Mutations in a minibinder against a peptidoglycan deacetylase

Target, peptidoglycan-N-acetylglucosamine deacetylase from Eubacteriales: MNSALLTIDDFSSKNTPEIVDYLNEKGIKAIFFATGQNVEQYYEEALYAVKNGMVVGNHSYSHPAFSTLSVEECIREMEKCENILAQLYQDAGMERTVKPFRFPYGDKGGGNRQALQKYLRESGFHKVDDTQIAYPWWKENNLDTDIDTFWTFDFEEYKIRPDSDFTRESVWEKMHDADPKVGAALFGENNRHILLLHAHDETEEMLPEYYKVFIEHLLEKGLTFEEPGFL

Starting binder, 79 residues: SESLLDLMVKNPKGVLIRLVLMDGAGDPKAFEEIDEAIDLVGDAYDEDPGDEDIANLYEDLLDAKEMMEEIAEEKKSYR

Co-folded model of the target and the binder:
């Protein structure tokens, strides 16, 4: 039996309330990773998500590749987003009990990786519970000790755009790759995943309700969704 | 003690995953390391093109480098 934690990057978006309603209808608990810019732009949508029980973590303010920034610039990006999230939860009247973080692009800052991990640890960011991820490469690459939230499978559905060769079928082929050269097969034996989708209105326009398409397929294949745990 | 080539042939998926993760994390050495691996494995392939393990690893390293180049391009243009 395969199981997964669902994570959704680039929160918030115009389609966020519909995603939230769908997840609550299915009883799926997910983590949204928010950019501060998107929360500012779609604040009512972000507020709806928090009021309806969604966990919202930090995805920087402006979504830069952290390896292109100094440590100080990275910290400013993270802190500006944290301030926005603190205000969001306060306005929602909800207690914020966890502070997960995900690097934009998964870019851990290059040569600054250790300094940024130290900052995350000392500033009280919470590591998502990944103790059931059994892939040797998770530990071999210190993904088990880093504070940020990485992933085992990225749908890459954000690539579905006008004039792109990347389509729904491209995502489908990736979902069924039984022996990917990099990453994890979704439908192996008793695999635990951290799945990555995106809250993008552009993808919604190209493939309406794309998140339902992919999530319902996972359910049909017998994958179960687990509640987020934190260490 | 095993040679670097022997280690790469014994665990090719582990090597490929590590290189792609280094690149994704923004490690500036990722392209240096994959180029060194391609050179090493490419030389071994030229000496014994019938060795299926070496040939497969060589092709996989070239494919991984192409993936790393695509990731670098996405970071420049992603919004």
């Amino acid at each position: 039996m395969n199981s997964a934690l669902l994570t959704i990057d680039d929160f918030s978006s115009k389609n966020t309330p519909e995603i939230v309603d769908y997840l609550n209808e299915k009883g799926i608990k997910a983590i949204f990773f928010a950019t501060g810019q998107n929360v500012e732009q779609y604040y009512e949508e972000a507020l709806y998500a928090v009021k309806n029980g969604m966990v919202v973590g930090n995805h920087s303010y402006s979504h830069p590749a952290f390896s292109t920034l100094s440590v100080e610039e990275c910290i400013r990006e993270m802190e500006k987003c944290e301030n926005i999230l603190a205000q969001l939860y306060q306005d929602a009247g909800m207690e914020r009990t966890v502070k997960p973080f995900r690097f934009p692009y998964g870019d851990k800052g290059g040569g600054n990786r250790q300094a940024l991990q130290k900052y995350l640890r000392e500033s009280g960011f919470h590591k998502v519970d990944d103790t059931q991820i059994a892939y040797p490469w998770w530990k071999e690459n210190n993904l088990d000790t880093d504070i940020d939230t990485f992933w085992t499978f990225d749908f890459e559905e954000y690539k579905i755009r006008p004039d792109s060769d990347f389509t729904r079928e491209s995502v489908w082929e990736k979902m069924h790759d039984a022996d990917p050269k990099v990453g994890a097969a979704l439908f192996g034996e008793n695999n635990r995943h951290i799945l990555l989708l995106h809250a993008h209105d552009e993808t919604e326009e190209m493939l309406p309700e794309y998140y339902k398409v992919f999530i319902e397929h996972l359910l049909e294949k017998g994958l179960t969704f687990e509640e987020p745990g934190f260490l | 003690s095993e040679s670097l080539l022997d280690l790469m042939v014994k665990n090719p998926k582990g090597v490929l995953i590590r290189l792609v993760l280094m690149d994704g994390a923004g490690d500036p050495k990722a392209f240096e390391e994959i180029d060194e691996a391609i050179d090493l494995v490419g030389d071994a392939y030229d000496e014994d093109p019938g060795d299926e393990d070496i040939a497969n690893l060589y092709e996989d390293l070239l494919d991984a480098k192409e993936m790393m180049e695509e990731i670098a391009e996405e970071k420049k243009s992603y919004r």

All structures and binding effects were computed, not measured. The binder met the site mainly through two helices. From helix 2, Lys13 paired with target Asp179, while Ile17, Val20 and Leu21 lay against target Trp137, Val182, and Asn141 with Phe150, respectively. Binder Ala25 adjoined the target's Lys108–Gly110 loop. From helix 4, Asp60 and Asp63 paired with target Lys181, and Lys75 with target Asp107.

1. The binder with Ala25Val/Glu74Lys/Tyr78Phe was predicted to bind far less avidly than the starting design. Ala25 had made backbone hydrogen bonds with target Lys108–Gly110, and binder Glu74 and Tyr78 had contacted target Tyr158. The candidate could not be placed reliably. Crowding by the branched valine or the charge reversal may have contributed, but neither was isolated.

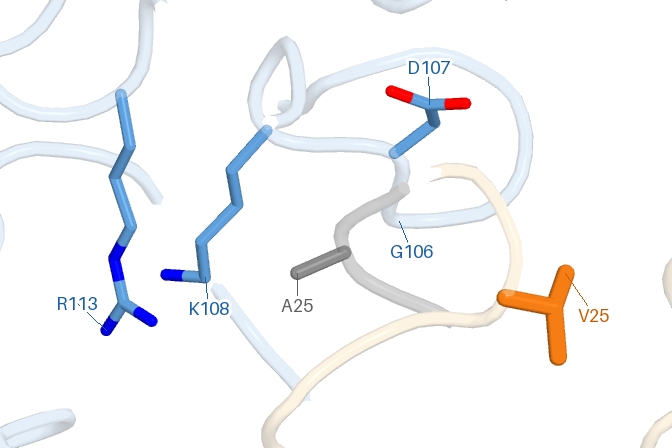
Ala25Val overlaid on the earlier pose near target Asp107 and Lys108, with the old side chain gray, the new one orange and target residues blue. These views use one predicted model apiece and draw its polar contacts as dashes; some don't hold up in repeat predictions, and the text doesn't count them.

2. Modelling Lys13Gly/Leu16Phe/Val20Glu suggested much poorer binding. Lys13 had formed a salt bridge with target Asp179, Leu16 had grazed target Lys181, and Val20 had rested on target Val182. No dependable complex emerged, plausibly because a charge pair was removed and a nonpolar contact residue became acidic.

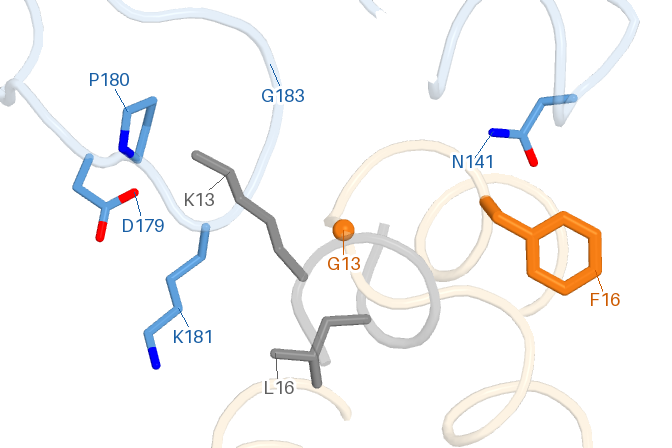
Lys13Gly and Leu16Phe near target Asp179, Pro180 and Lys181.

3. Leu16Val/Glu33Gln/Leu57Met raised predicted binding, and this candidate became the current lead. Position 16 lost its marginal contact with target Lys181, and none of the new residues touched the target consistently. Binder Asp63 now packed against that lysine, so the benefit may have been indirect. No single mutation could be credited.

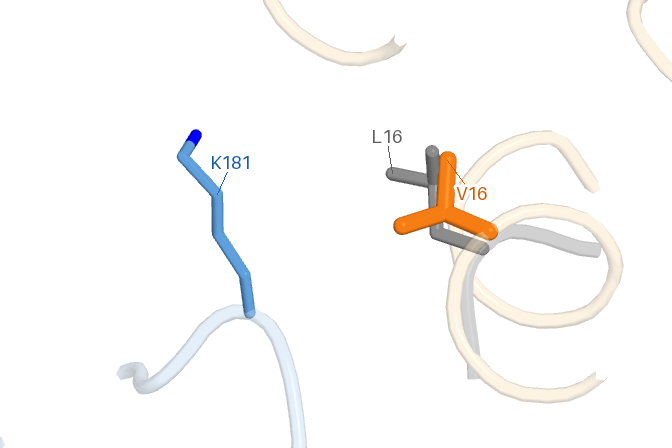
Leu16Val beside target Lys181.

4. The binder with Lys13Leu was expected to bind far less avidly than the current lead. Lysine had paired with target Asp179, hydrogen-bonded to the backbone of target Pro180 and leaned on target Lys181. With leucine, the binder's placement was uncertain. Leucine offers hydrocarbon surface but no charged amine, suggesting that the polar contacts anchored the binder.

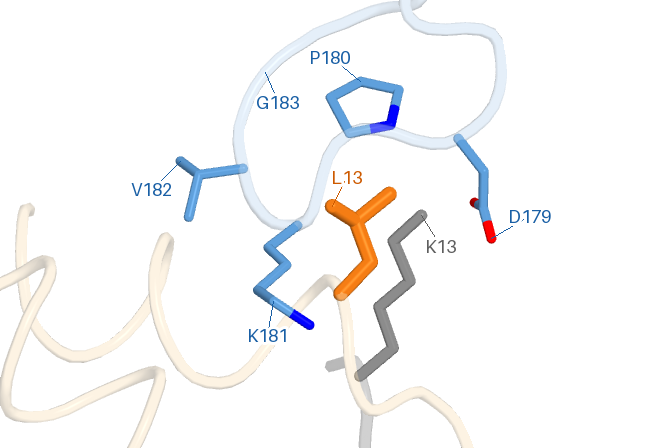
Lys13Leu overlaid on the earlier pose near target Asp179, Pro180 and Lys181.

5. Modelling Lys13Arg/Arg18Ser/Val20Ala suggested much poorer binding. Lys13 had engaged target Asp179–Lys181, Arg18 had brushed target Asn141, and Val20 had met target Val182. No reliable pose was found. Keeping a positive charge at position 13 was insufficient in this combination.

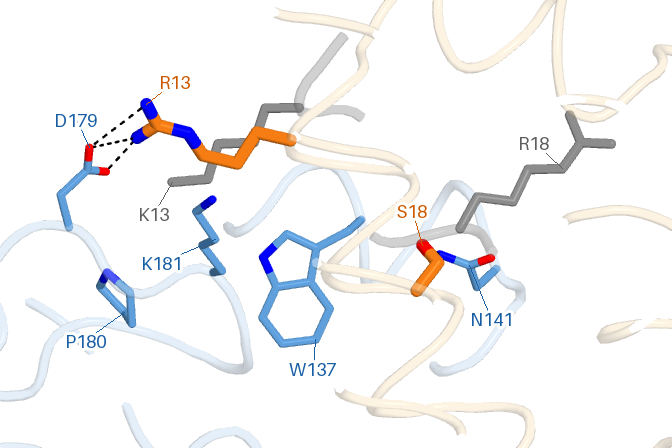
Lys13Arg and Arg18Ser with target Trp137, Asn141 and Asp179.

6. Lys13Val/Ala25Gln/Lys75Leu sent predicted binding sharply down. It removed the lysines paired with target Asp179 and Asp107 and enlarged the residue against target Lys108. The complex could not be modelled confidently. Losing binder Lys13 may have been enough, given candidate 4.

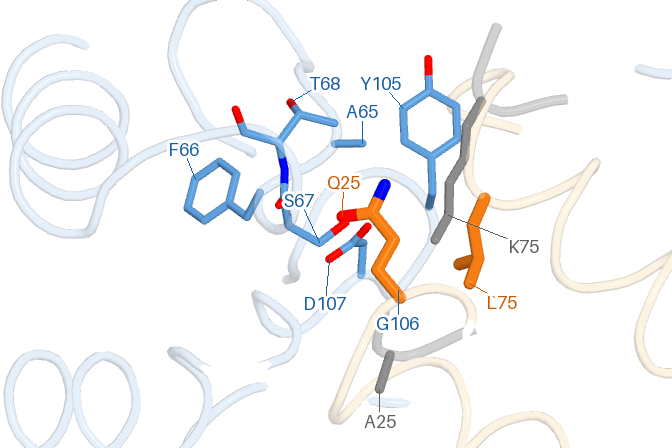
Ala25Gln and Lys75Leu overlaid on the earlier pose near target Ala65, Tyr105 and Asp107.

7. The binder with Gly24Leu/Glu32Lys/Lys75Ile was predicted to bind far less avidly. Lys75 had lain along target Ala65 and Tyr105 while pairing with target Asp107; isoleucine kept only the tyrosine contact. Binder Tyr78 also lost a backbone hydrogen bond to that tyrosine. Gly24 had skimmed the target, and neither Leu24 nor Lys32 made a lasting contact. The missing salt bridge was a plausible cause.

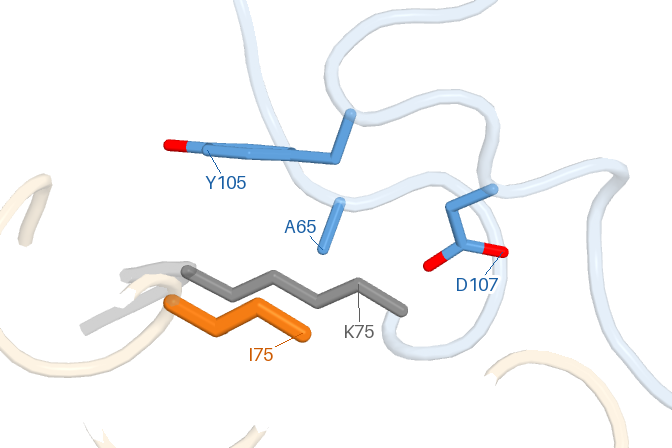
Lys75Ile with target Ala65, Tyr105 and Asp107.

8. Modelling Met67Arg suggested poorer binding. Methionine had packed against target Val182. Arginine instead paired with target Glu156, and binder Asp63 lost its packing against target Lys181. The new salt bridge apparently did not repay the lost packing.

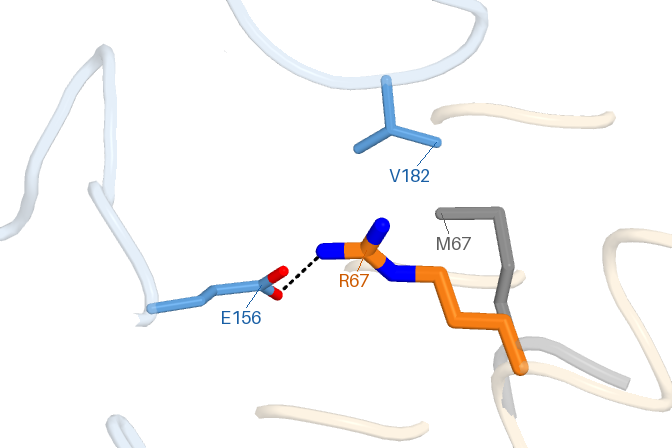
Met67Arg with target Glu156 and Val182.

9. Gly24Arg raised predicted binding and joined the mutations of candidate 3 in the current lead. Glycine had only grazed target Tyr105–Lys108. Arginine hydrogen-bonded to the backbone of target Tyr105 and packed against target Gly106, Phe150 and Trp151. Its long side chain probably filled vacant space beside the aromatic rings while supplying a hydrogen-bond donor. Binder Glu70 also gained a salt bridge with target Lys159.

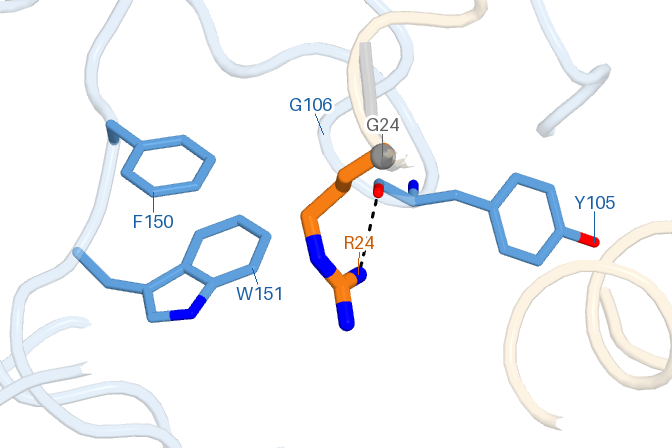
Gly24Arg with target Tyr105, Gly106, Phe150 and Trp151.

10. The binder with Met68Ile was expected to bind less avidly than the current lead. Neither residue contacted the target consistently, and binder Ile17 gained packing against target Val182, so the contacts did not explain the decline. A β-branched residue may have suited helix 4 less well.

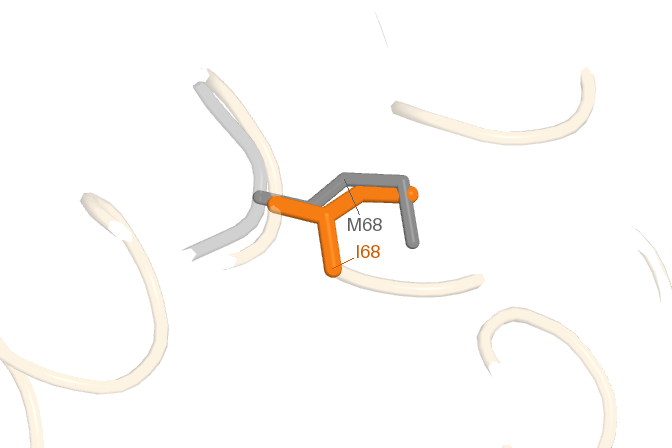
Met68Ile, with no target residue close enough to draw.

11. Modelling Arg18Ser suggested essentially unchanged binding, and the mutation was not retained. Serine turned a marginal contact with target Asn141 into a hydrogen bond, and binder Leu21 gained contact with target Trp137. Hydrogen bonds compete with water, which may explain the lack of benefit.

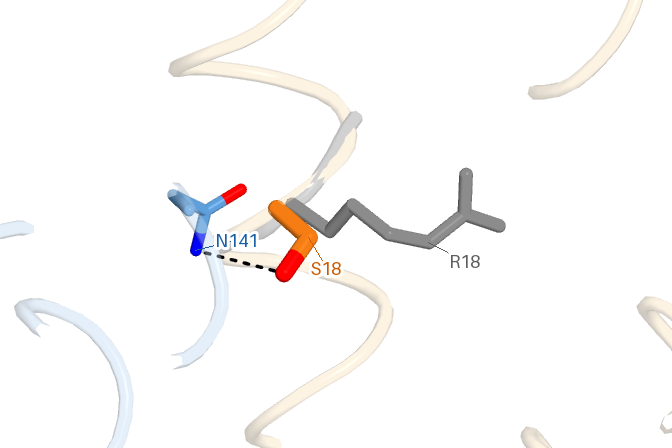
Arg18Ser beside target Asn141.

12. Glu70Tyr lowered predicted binding. Glutamate had formed a salt bridge with target Lys159, whereas tyrosine merely lay against it. Complementary charge appeared to matter more here than aromatic surface.

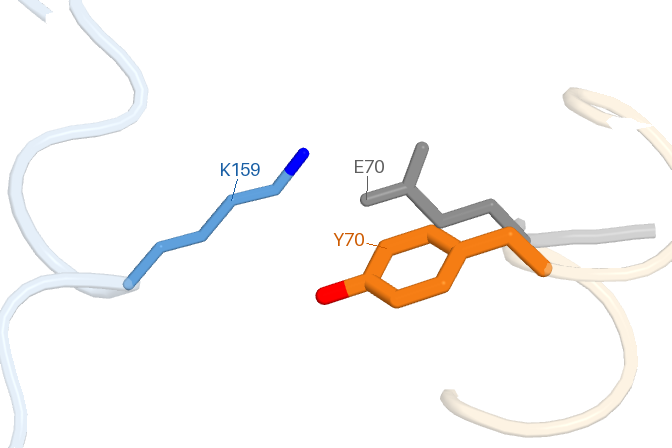
Glu70Tyr beside target Lys159.

13. The binder with Val16Gln/Arg24Gln/Lys75Arg was predicted to bind far less avidly. It adopted a different pose. Position 16 exchanged a faint contact with target Lys181 for a hydrogen bond to target Glu140, and Arg75 kept the salt bridge with target Asp107. Gln24 lost the arginine's hydrogen bond and aromatic packing, only brushing target Ser67 and Gly110. That loss may have contributed, although the shift obscured individual effects.

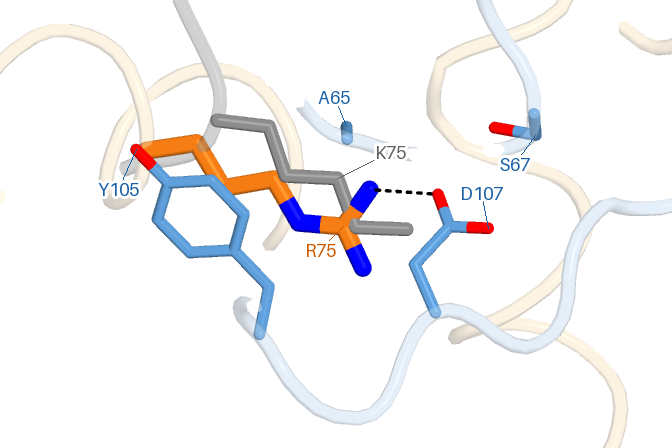
Lys75Arg with target Ala65, Tyr105 and Asp107.

14. Modelling Arg18Ser/Arg24Thr/Glu70Trp suggested poorer binding. Ser18 again hydrogen-bonded to target Asn141. Thr24 still touched target Gly106 and Phe150 but lost target Tyr105 and Trp151. Trp70 replaced a salt bridge with packing against target Tyr158 and Lys159. Since Arg18Ser alone had been neutral, the other mutations were the likelier causes.

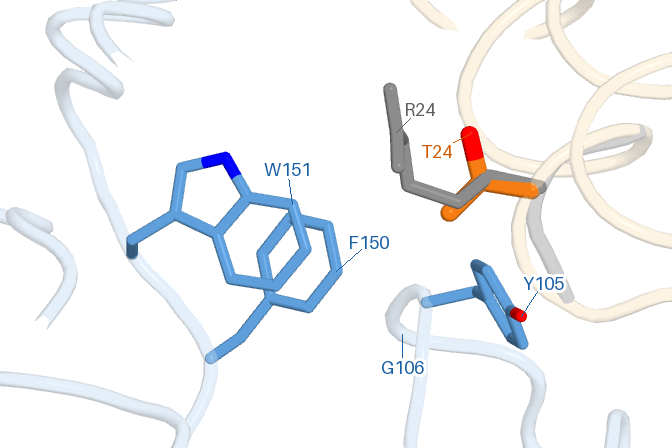
Arg24Thr with target Tyr105, Gly106, Phe150 and Trp151.

15. Leu7Ala left predicted binding about level and was not carried forward. Neither residue at this helix 1 position engaged the target steadily, consistent with a minor role in binding.

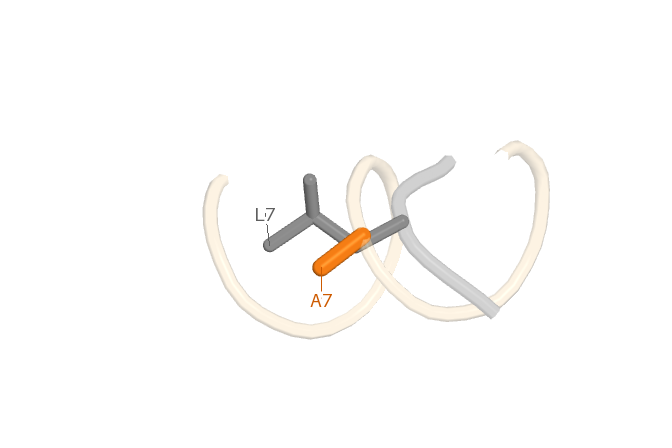
Leu7Ala, with no target residue close enough to draw.

16. The binder with Ala25His/Glu70Trp/Glu74Asn was expected to bind less avidly. His25 kept the backbone hydrogen bonds to target Lys108–Gly110 and added contacts with target Gly106 and Phe150. However, both glutamates had paired with target Lys159, and their replacements made no lasting contact. Elsewhere in the binder, Asp63, Met67 and Lys75 lost packing while Tyr78 and Arg79 gained contacts. The losses apparently outweighed the gains.

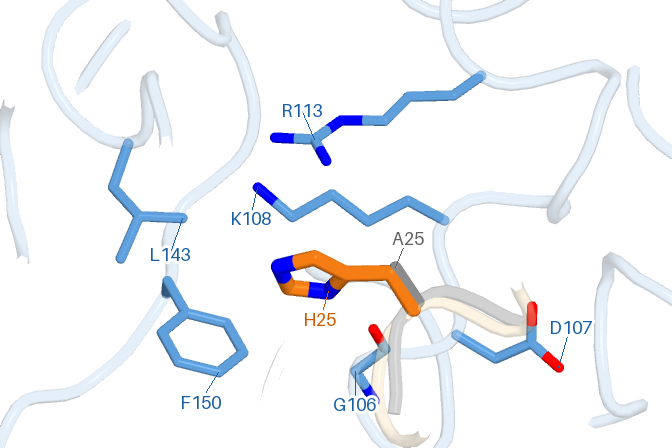
Ala25His with target Gly106, Lys108 and Phe150.

Candidate 9, carrying Leu16Val/Gly24Arg/Glu33Gln/Leu57Met, was the best overall. Its interface was modelled with confidence, and it was predicted to bind far better than the starting design.

Final binder: SESLLDLMVKNPKGVVIRLVLMDRAGDPKAFEQIDEAIDLVGDAYDEDPGDEDIANMYEDLLDAKEMMEEIAEEKKSYR

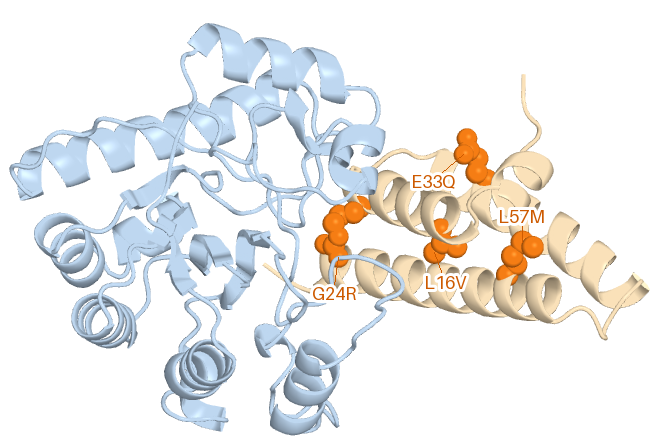
The final complex, with the target pale blue, the binder pale orange and the mutated side chains as orange spheres.

On binder helix 2, the predictions favored lysine at 13, facing target Asp179, and arginine at 24, reaching the backbone of target Tyr105 beside target Phe150 and Trp151. Single mutations supported both. Nonpolar Ile17, Val20 and Leu21 supplied the packing between them, and the small Ala25 bonded through its backbone to the target loop, though none of these was tested alone.

On helix 4, the predictions favored nonpolar methionine at 67 against target Val182, methionine at 68, and glutamate at 70 opposite target Lys159. Contacts or combined mutations also pointed to acids at 60 and 63 for target Lys181, an acid at 74 for target Tyr158 and Lys159, and lysine at 75 for target Asp107. The main changes to avoid were shortening binder Arg24, trading these charge pairs for hydrophobic bulk, and giving up the packing at 67 for a new salt bridge.